The target was 3-hydroxylacyl-ACP dehydratase from Desulfobacterales.

Target sequence: MHDTTITIESLLPHRGRMLLIGEILSFDGHKAVTRSVVSEQWPLVDQRHANALVLIELVAQTAAVNNGWTLTRDRGPEVDHRGWIVGIKASRLFLETLPIGTIVEVSSENTFAYDSLREIHGTARIDGQVAAEVTLQLMQAKSVDPPVAVSP

Starting minibinder sequence: NRPLDFQKDTFENAIALVKDPKAKKEAKELEKEVDEMIKNGASDAEMKAQLSKIQDFFDKWEDVLAAAFGFLFVN

Folding the sequences together gives this model.
């Protein structure tokens, strides 16, 4: 049984309206699956619809579950969880907008890792149908805080 | 070389989207350094040193990069 204190907030730096992930369905450090509901508080929402570009961010946040868990495991709970989307290698969006209340299931799979670099492939699904396929290049921030060694 | 190809793709994407002329100039300079490493080869230590410079770039220009992509960084 792994740590029962693993929460979305413990793995991601996002808070408030910028935290899009509603729940983590599964993760193992390689693949993660999440479920989220389009909210009127989400970014890129206009006239009760979200621009489908939010799916790219949703894929990125889903990937951060795996990467944040691995980082915490390897470097401890005090690690800096900041990261950046440093490239969108490929994206296909099969719709332009999402109504508020739409349930989105996202899977993300790490396909490359080197030091702070990750490439991930993500798929967003609505009612079982693919709504987006995205390949993202991600980079973790440096560990810049000397007090992080509070547990050397 | 896959780690260097990754870094080059990073800067191609950043250059295309960044409007701030200082940030764009710095990104182009870093891309040239990566191009030289791809051409000449690089040790693991040299690749990690370059990656550290790239991380510094993203940290320095985080607000500009976020604005340019409309980015909702993982962070």
């Amino acid at each position: 049984m792994h740590d029962t204190t693993i929460t979305i907030e413990s793995l991601l730096p996002h808070r408030g309206r910028m935290l899009l992930i509603g729940e983590i369905l599964s993760f193992d450090g390689h693949k993660a699956v999440t479920r989220s509901v389009v909210s009127e508080q989400w970014p890129l929402v206009d006239q009760r619809h979200a621009n489908a570009l939010v799916l790219i961010e949703l894929v990125a946040q889903t990937a951060a579950v795996n990467n944040g868990w691995t980082l915490t495991r390897d470097r401890g709970p005090e690690v800096d969880h900041r990261g950046w989307i440093v490239g969108i290698k490929a994206s296909r969006l099969f719709l332009e907008t999402l109504p508020i209340g739409t349930i989105v299931e996202v899977s993300s799979e790490n396909t490359f890792a080197y030091d702070s670099l990750r490439e991930i492939h993500g798929t967003a699904r609505i009612d079982g149908q693919v709504a987006a396929e995205v390949t993202l290049q991600l980079m973790q921030a440096k560990s810049v805080d000397p007090p992080v060694a509070v547990s050397p | 070389n896959r780690p260097l190809d990754f870094q080059k793709d990073t800067f191609e994407n950043a250059i295309a989207l960044v409007k701030d002329p200082k940030a764009k100039k710095e990104a182009k300079e870093l891309e040239k350094e990566v191009d030289e490493m791809i051409k000449n080869g690089a040790s693991d230590a040299e690749m990690k040193a370059q990656l550290s410079k790239i991380q510094d770039f993203f940290d320095k220009w985080e607000d500009v990069l976020a604005a340019a992509f409309g980015f909702l960084f993982v962070n």

All structures and effects on binding were computed by a structure prediction model, and none was measured.

Round 1 substituted L to M at position 51, in the binder's third helix, where leucine rested against target D115 and L117. The variant was predicted to bind far worse than the starting design, which remained the baseline. It could not be placed reliably on the target. Methionine is also hydrophobic, so the site may have depended on leucine's compact, branched shape.

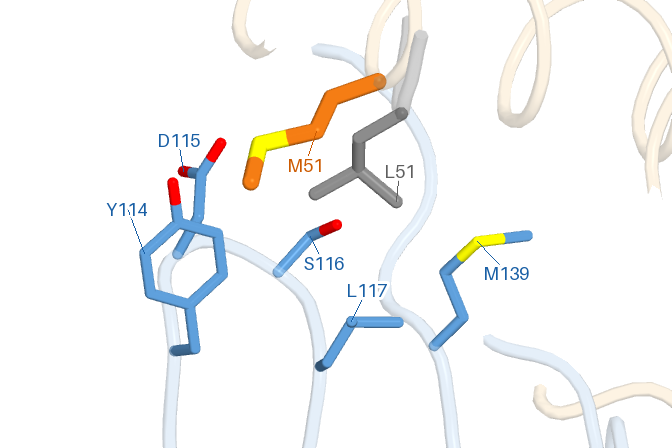
L to M at position 51, overlaid on the earlier pose, with the old side chain gray, the new one orange and target residues, including D115 and L117, blue. Only one of the repeated predictions is pictured each time, with dashes for its possible hydrogen bonds; some don't hold up in repeat predictions, and the text doesn't count them.

Round 2 changed P to D at position 3, where the first-helix proline lay against target F112 and Y114. This was expected to reduce affinity sharply and was discarded. No dependable bound arrangement emerged, perhaps because a charged carboxylate made a poor replacement for a nonpolar ring beside aromatic side chains.

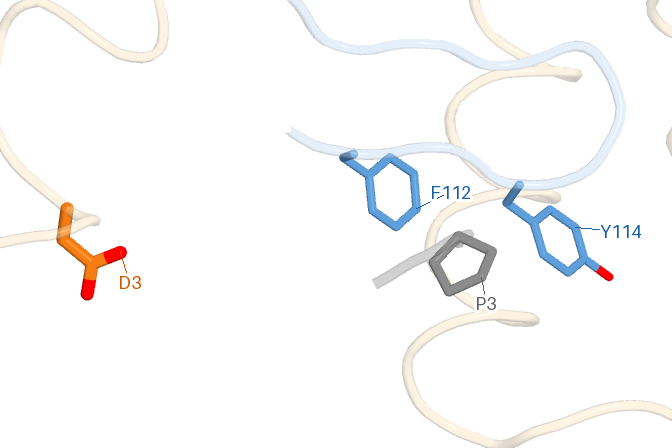
P to D at position 3, overlaid on the earlier pose beside target F112 and Y114.

In round 3, the substitution was L to M at position 72, a loop residue that only grazed target E57 and I85. Predicted binding was much worse, so leucine stayed. The variant's placement was uncertain, and leucine's sparse contacts did not explain so large an effect.

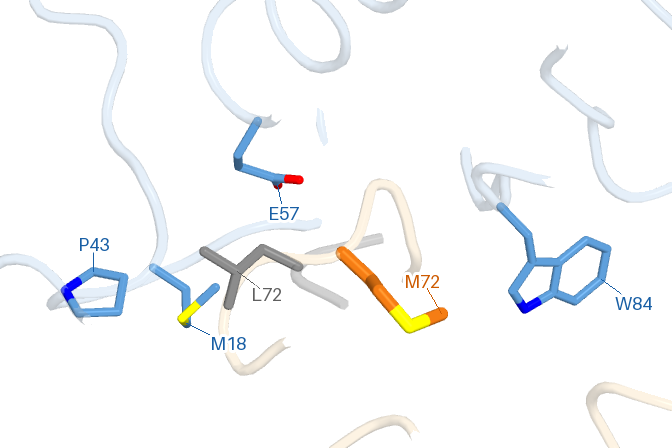
L to M at position 72, with target M18, P43, E57 and W84.

Round 4 tried F to H at position 69, a third-helix site with no consistent target contact. The variant was predicted to bind better and became the baseline. Histidine also lacked a steady partner, but binder D9 gained a hydrogen bond to target Q137, and binder L51 now met target M139. The smaller, more polar ring may have acted indirectly, by altering how the binder settled.

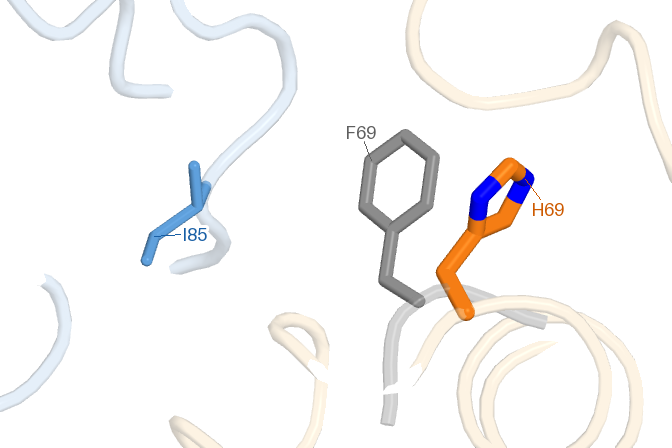
F to H at position 69, with target I85.

Round 5 changed N to Q at position 75, the end of the binder's terminal loop, where the baseline's asparagine touched target G83. The substitution was expected to enhance affinity and was carried forward. Glutamine formed hydrogen bonds with target H14 and E57, nestled against H14, G83, W84 and I85, and paired its backbone with that of G83. Nearby, binder F71 and L72 gained contact with target E57, while binder F73 moved from E57 to W84. An extra methylene probably let the neutral amide reach polar partners and helped seat the loop.

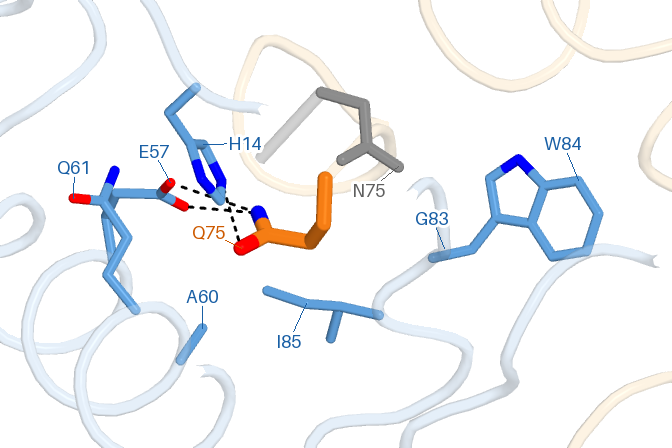
N to Q at position 75, among target H14, E57, G83, W84 and I85.

In round 6, the substitution was F to L at position 58, whose ring extended from the third helix across target W84, V86 and M139. It was expected to hurt binding and was not kept. Leucine retained W84 and M139 but lost V86, and binder Q75 lost its packing against target W84. The smaller side chain apparently could not span this hydrophobic patch.

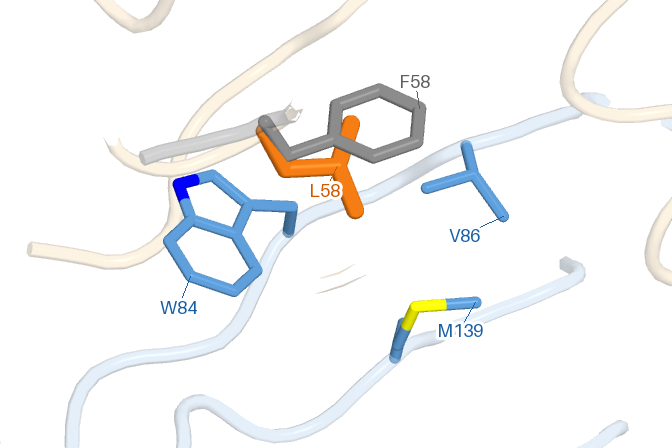
F to L at position 58, with target W84, V86 and M139.

Round 7 substituted L to K at position 51, where leucine now touched target D115, L117 and M139. This design was predicted to bind far worse, and the baseline stood. Its position on the target was unresolved. Although target D115 offered an opposite charge, a long, charged side chain probably fitted poorly where leucine had packed against nonpolar neighbors.

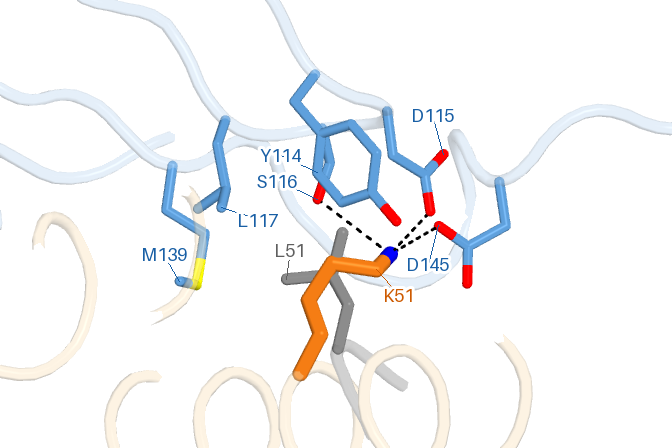
L to K at position 51, near target D115, L117, M139 and D145.

Round 8 tried Q to R at position 75, replacing the glutamine that hydrogen-bonded to target H14 and E57 and lay along G83, W84 and I85. Affinity was expected to fall, so glutamine remained. Arginine made only a hydrogen bond from its backbone to H14. Binder L72 lost target E57, and binder F73 lost its backbone pairing with target I85. The longer, positive side chain seemed unable to take the amide's place.

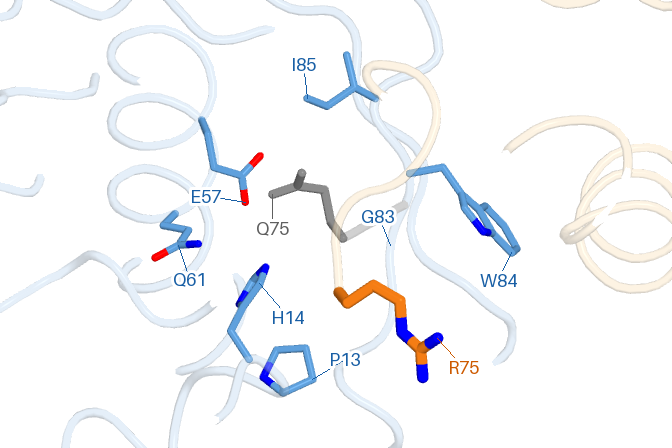
Q to R at position 75, with target H14, E57, G83, W84 and I85.

Round 9 changed R to M at position 2, where the first-helix arginine leaned on target F112 and formed a salt bridge with E119. The variant was predicted to bind worse and was set aside. Methionine preserved the F112 contact but could not pair with E119, which suggested that arginine's charge contributed beyond its packing.

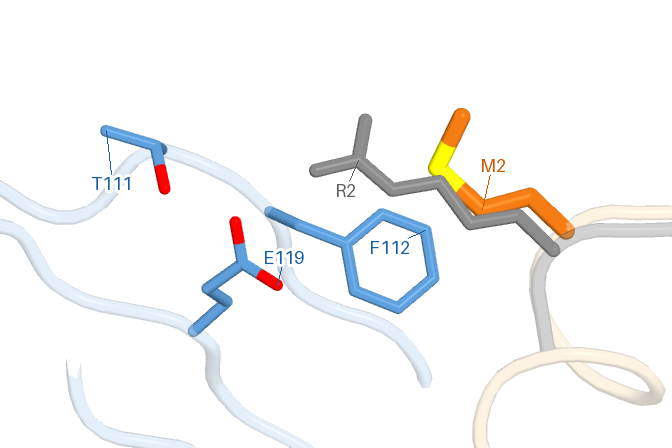
R to M at position 2, beside target T111, F112 and E119.

In round 10, the substitution was Q to Y at position 75, again replacing the amide bonded to target H14 and E57. It was expected to reduce affinity and was dropped. Tyrosine made backbone hydrogen bonds to target H14 and G83, bonded to Q140, and touched A60, A64, G83, W84, I85 and L138. However, the E57 bond was gone, and binder R2 lay near the like-charged target K89. Broader packing apparently did not make up for less suitable polar interactions.

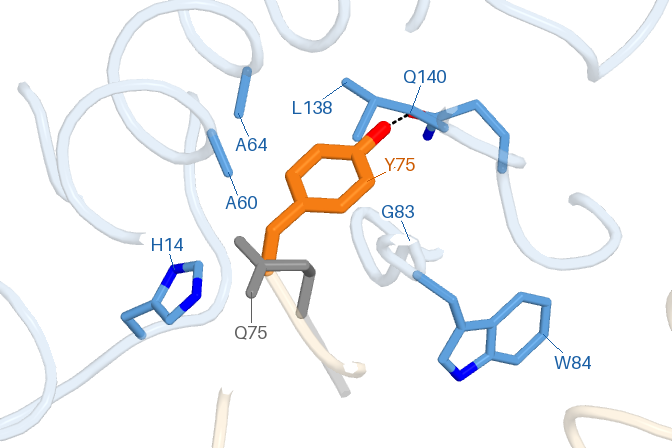
Q to Y at position 75, among target H14, A60, A64, W84, L138 and Q140.

Round 11 substituted K to P at position 48, where the third-helix lysine lay against target Y114. Binding was predicted to worsen, leaving the baseline unchanged. Proline made no lasting target contact, binder D44 lost its hydrogen bond to target Y114, and binder F71 lost target L44 and E57. Lacking a backbone amide hydrogen, proline may have disturbed the helix as well as removing lysine's packing.

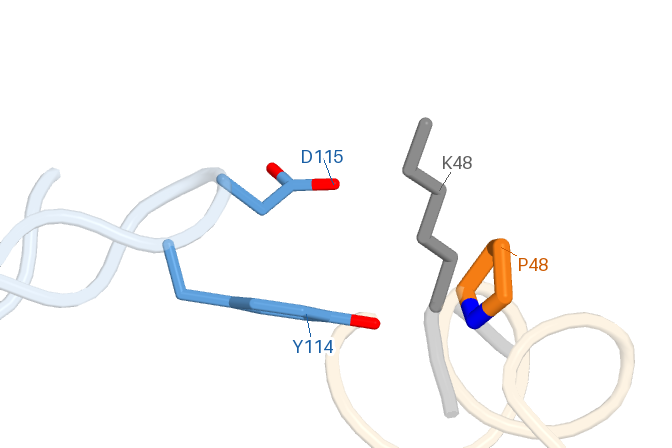
K to P at position 48, with target Y114 and D115.

Round 12 tried D to T at position 44, where the third-helix aspartate hydrogen-bonded to target Y114. The change was expected to hurt, and aspartate was retained. Threonine only brushed Y114, and binder K48 lost contact with that ring. A carboxylate was probably better placed to accept a hydrogen bond from tyrosine than threonine's short side chain was.

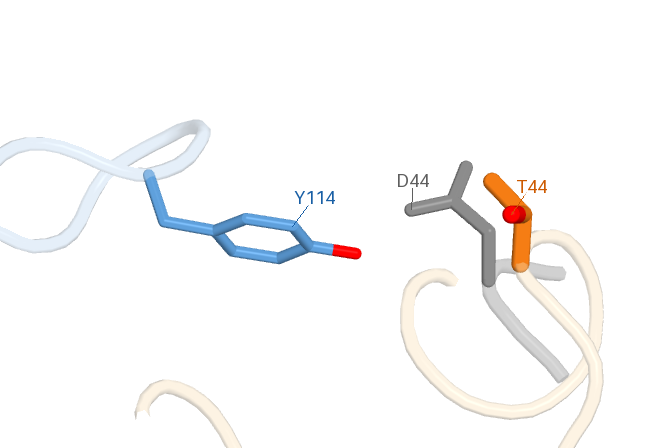
D to T at position 44, beside target Y114.

Round 13 changed F to E at position 73, a loop residue that rested on target W84 and paired its backbone with I85. The variant was predicted to bind much worse and was rejected. Glutamate found no stable partner, and binder Q75 lost its hydrogen bonds to target H14, E57 and G83. The aromatic ring had likely anchored the loop and positioned the residues beyond it.

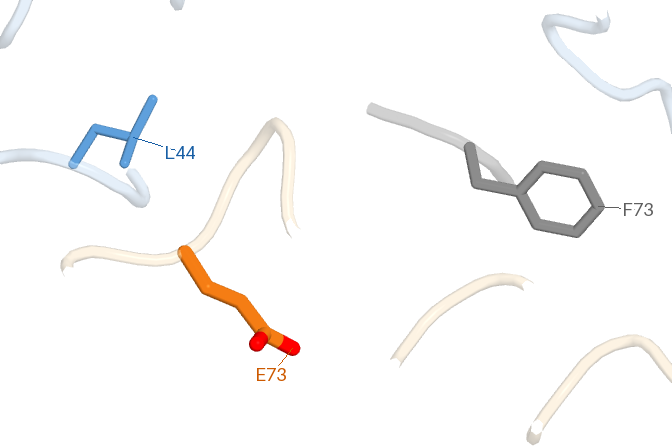
F to E at position 73, with the old binder overlaid on the new pose and target L44 shown.

In round 14, the substitution was Q to E at position 75, where glutamine bridged target H14 and E57. Reduced affinity was expected, so the baseline held. Glutamate touched target R82 and bonded through its backbone to H14. Binder F73 traded its backbone bond with target I85 for packing, binder F58 and L72 lost target M139 and E57 respectively, and binder R2 approached target K89. Glutamate resembles glutamine in size, so the likely causes were repulsion from E57 and the missing amide donor.

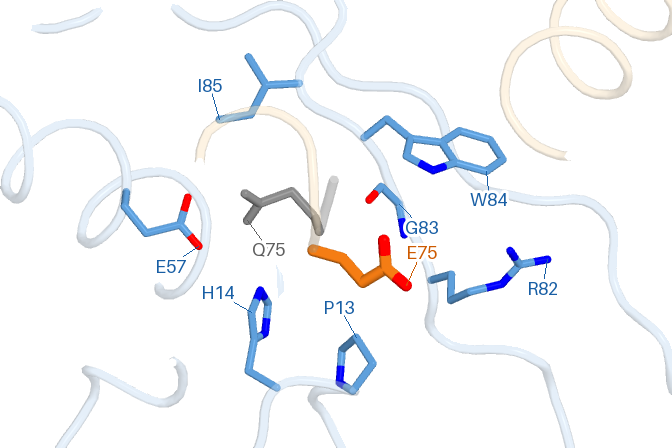
Q to E at position 75, with target H14, E57, R82 and I85.

Round 15 substituted L to F at position 51, the leucine lodged against target D115, L117 and M139. This was expected to hurt binding severely, and leucine was kept. Phenylalanine touched target Y114, D115 and L117 but not M139, while binder K48 lost target Y114. As with methionine and lysine, the result suggested a space suited to leucine's particular shape.

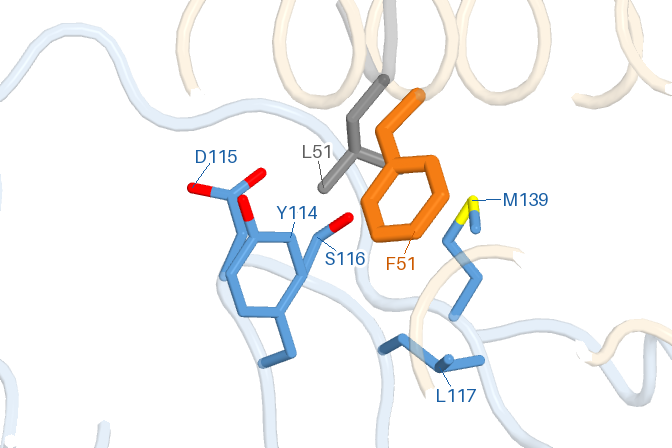
L to F at position 51, among target Y114, D115, L117 and M139.

Round 16 tried T to I at position 10, where the first-helix threonine touched target V86. The variant was predicted to bind better and became the baseline. Isoleucine contacted the same valine. Both side chains branch near the backbone, but isoleucine has hydrocarbon in place of a hydroxyl, which probably matched this nonpolar surface more closely.

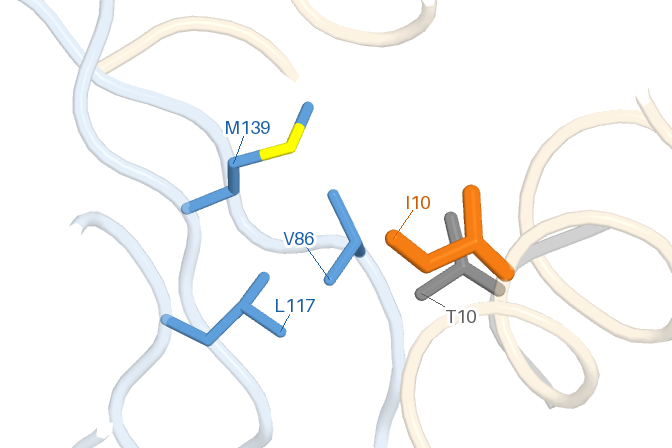
T to I at position 10, with target V86, L117 and M139.

The best design combined F to H at position 69, N to Q at position 75 and T to I at position 10, and was predicted to bind far better than the starting minibinder, with a confidently modelled interface.

Final sequence: NRPLDFQKDIFENAIALVKDPKAKKEAKELEKEVDEMIKNGASDAEMKAQLSKIQDFFDKWEDVLAAAHGFLFVQ

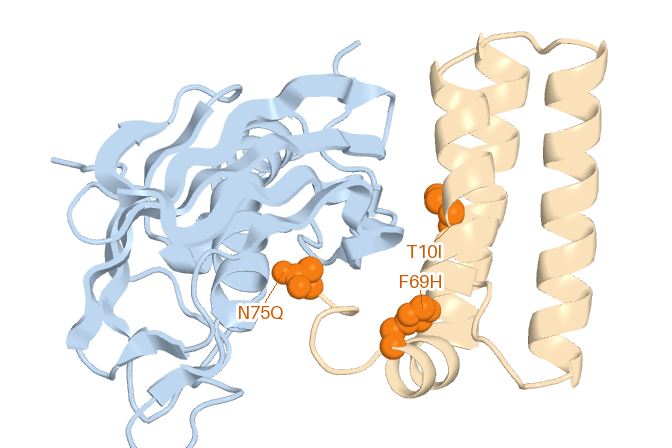
The final complex, with the target pale blue, the binder pale orange and side chains that differ from the start as orange spheres.

Overall, the predictions favored closely fitted hydrophobic side chains over the target strands bearing W84, V86, F112, Y114, L117 and M139. On the binder, that meant proline at 3, isoleucine at 10, leucine at 51 and phenylalanine at 58 and 73. Around these, they favored arginine at 2 for target E119, aspartate at 44 and lysine at 48 for target Y114, and neutral glutamine at 75 near target H14 and W84, although its bonds to E57 and G83 did not persist in the final model. Histidine at 69 and leucine at 72 were preferred without a clear explanation from their own contacts. Binder F6 and Q55 also lay in the interface, as did salt bridges from binder D56 to target K142 and from binder D59 and E62 to target R82, but none of these was varied.

The predictions argued against reshaping binder L51, shrinking F58, placing acids against the target's aromatic rings, introducing proline at 48, removing the polar pairings at 2 and 44, and putting a charged or bulky side chain at 75.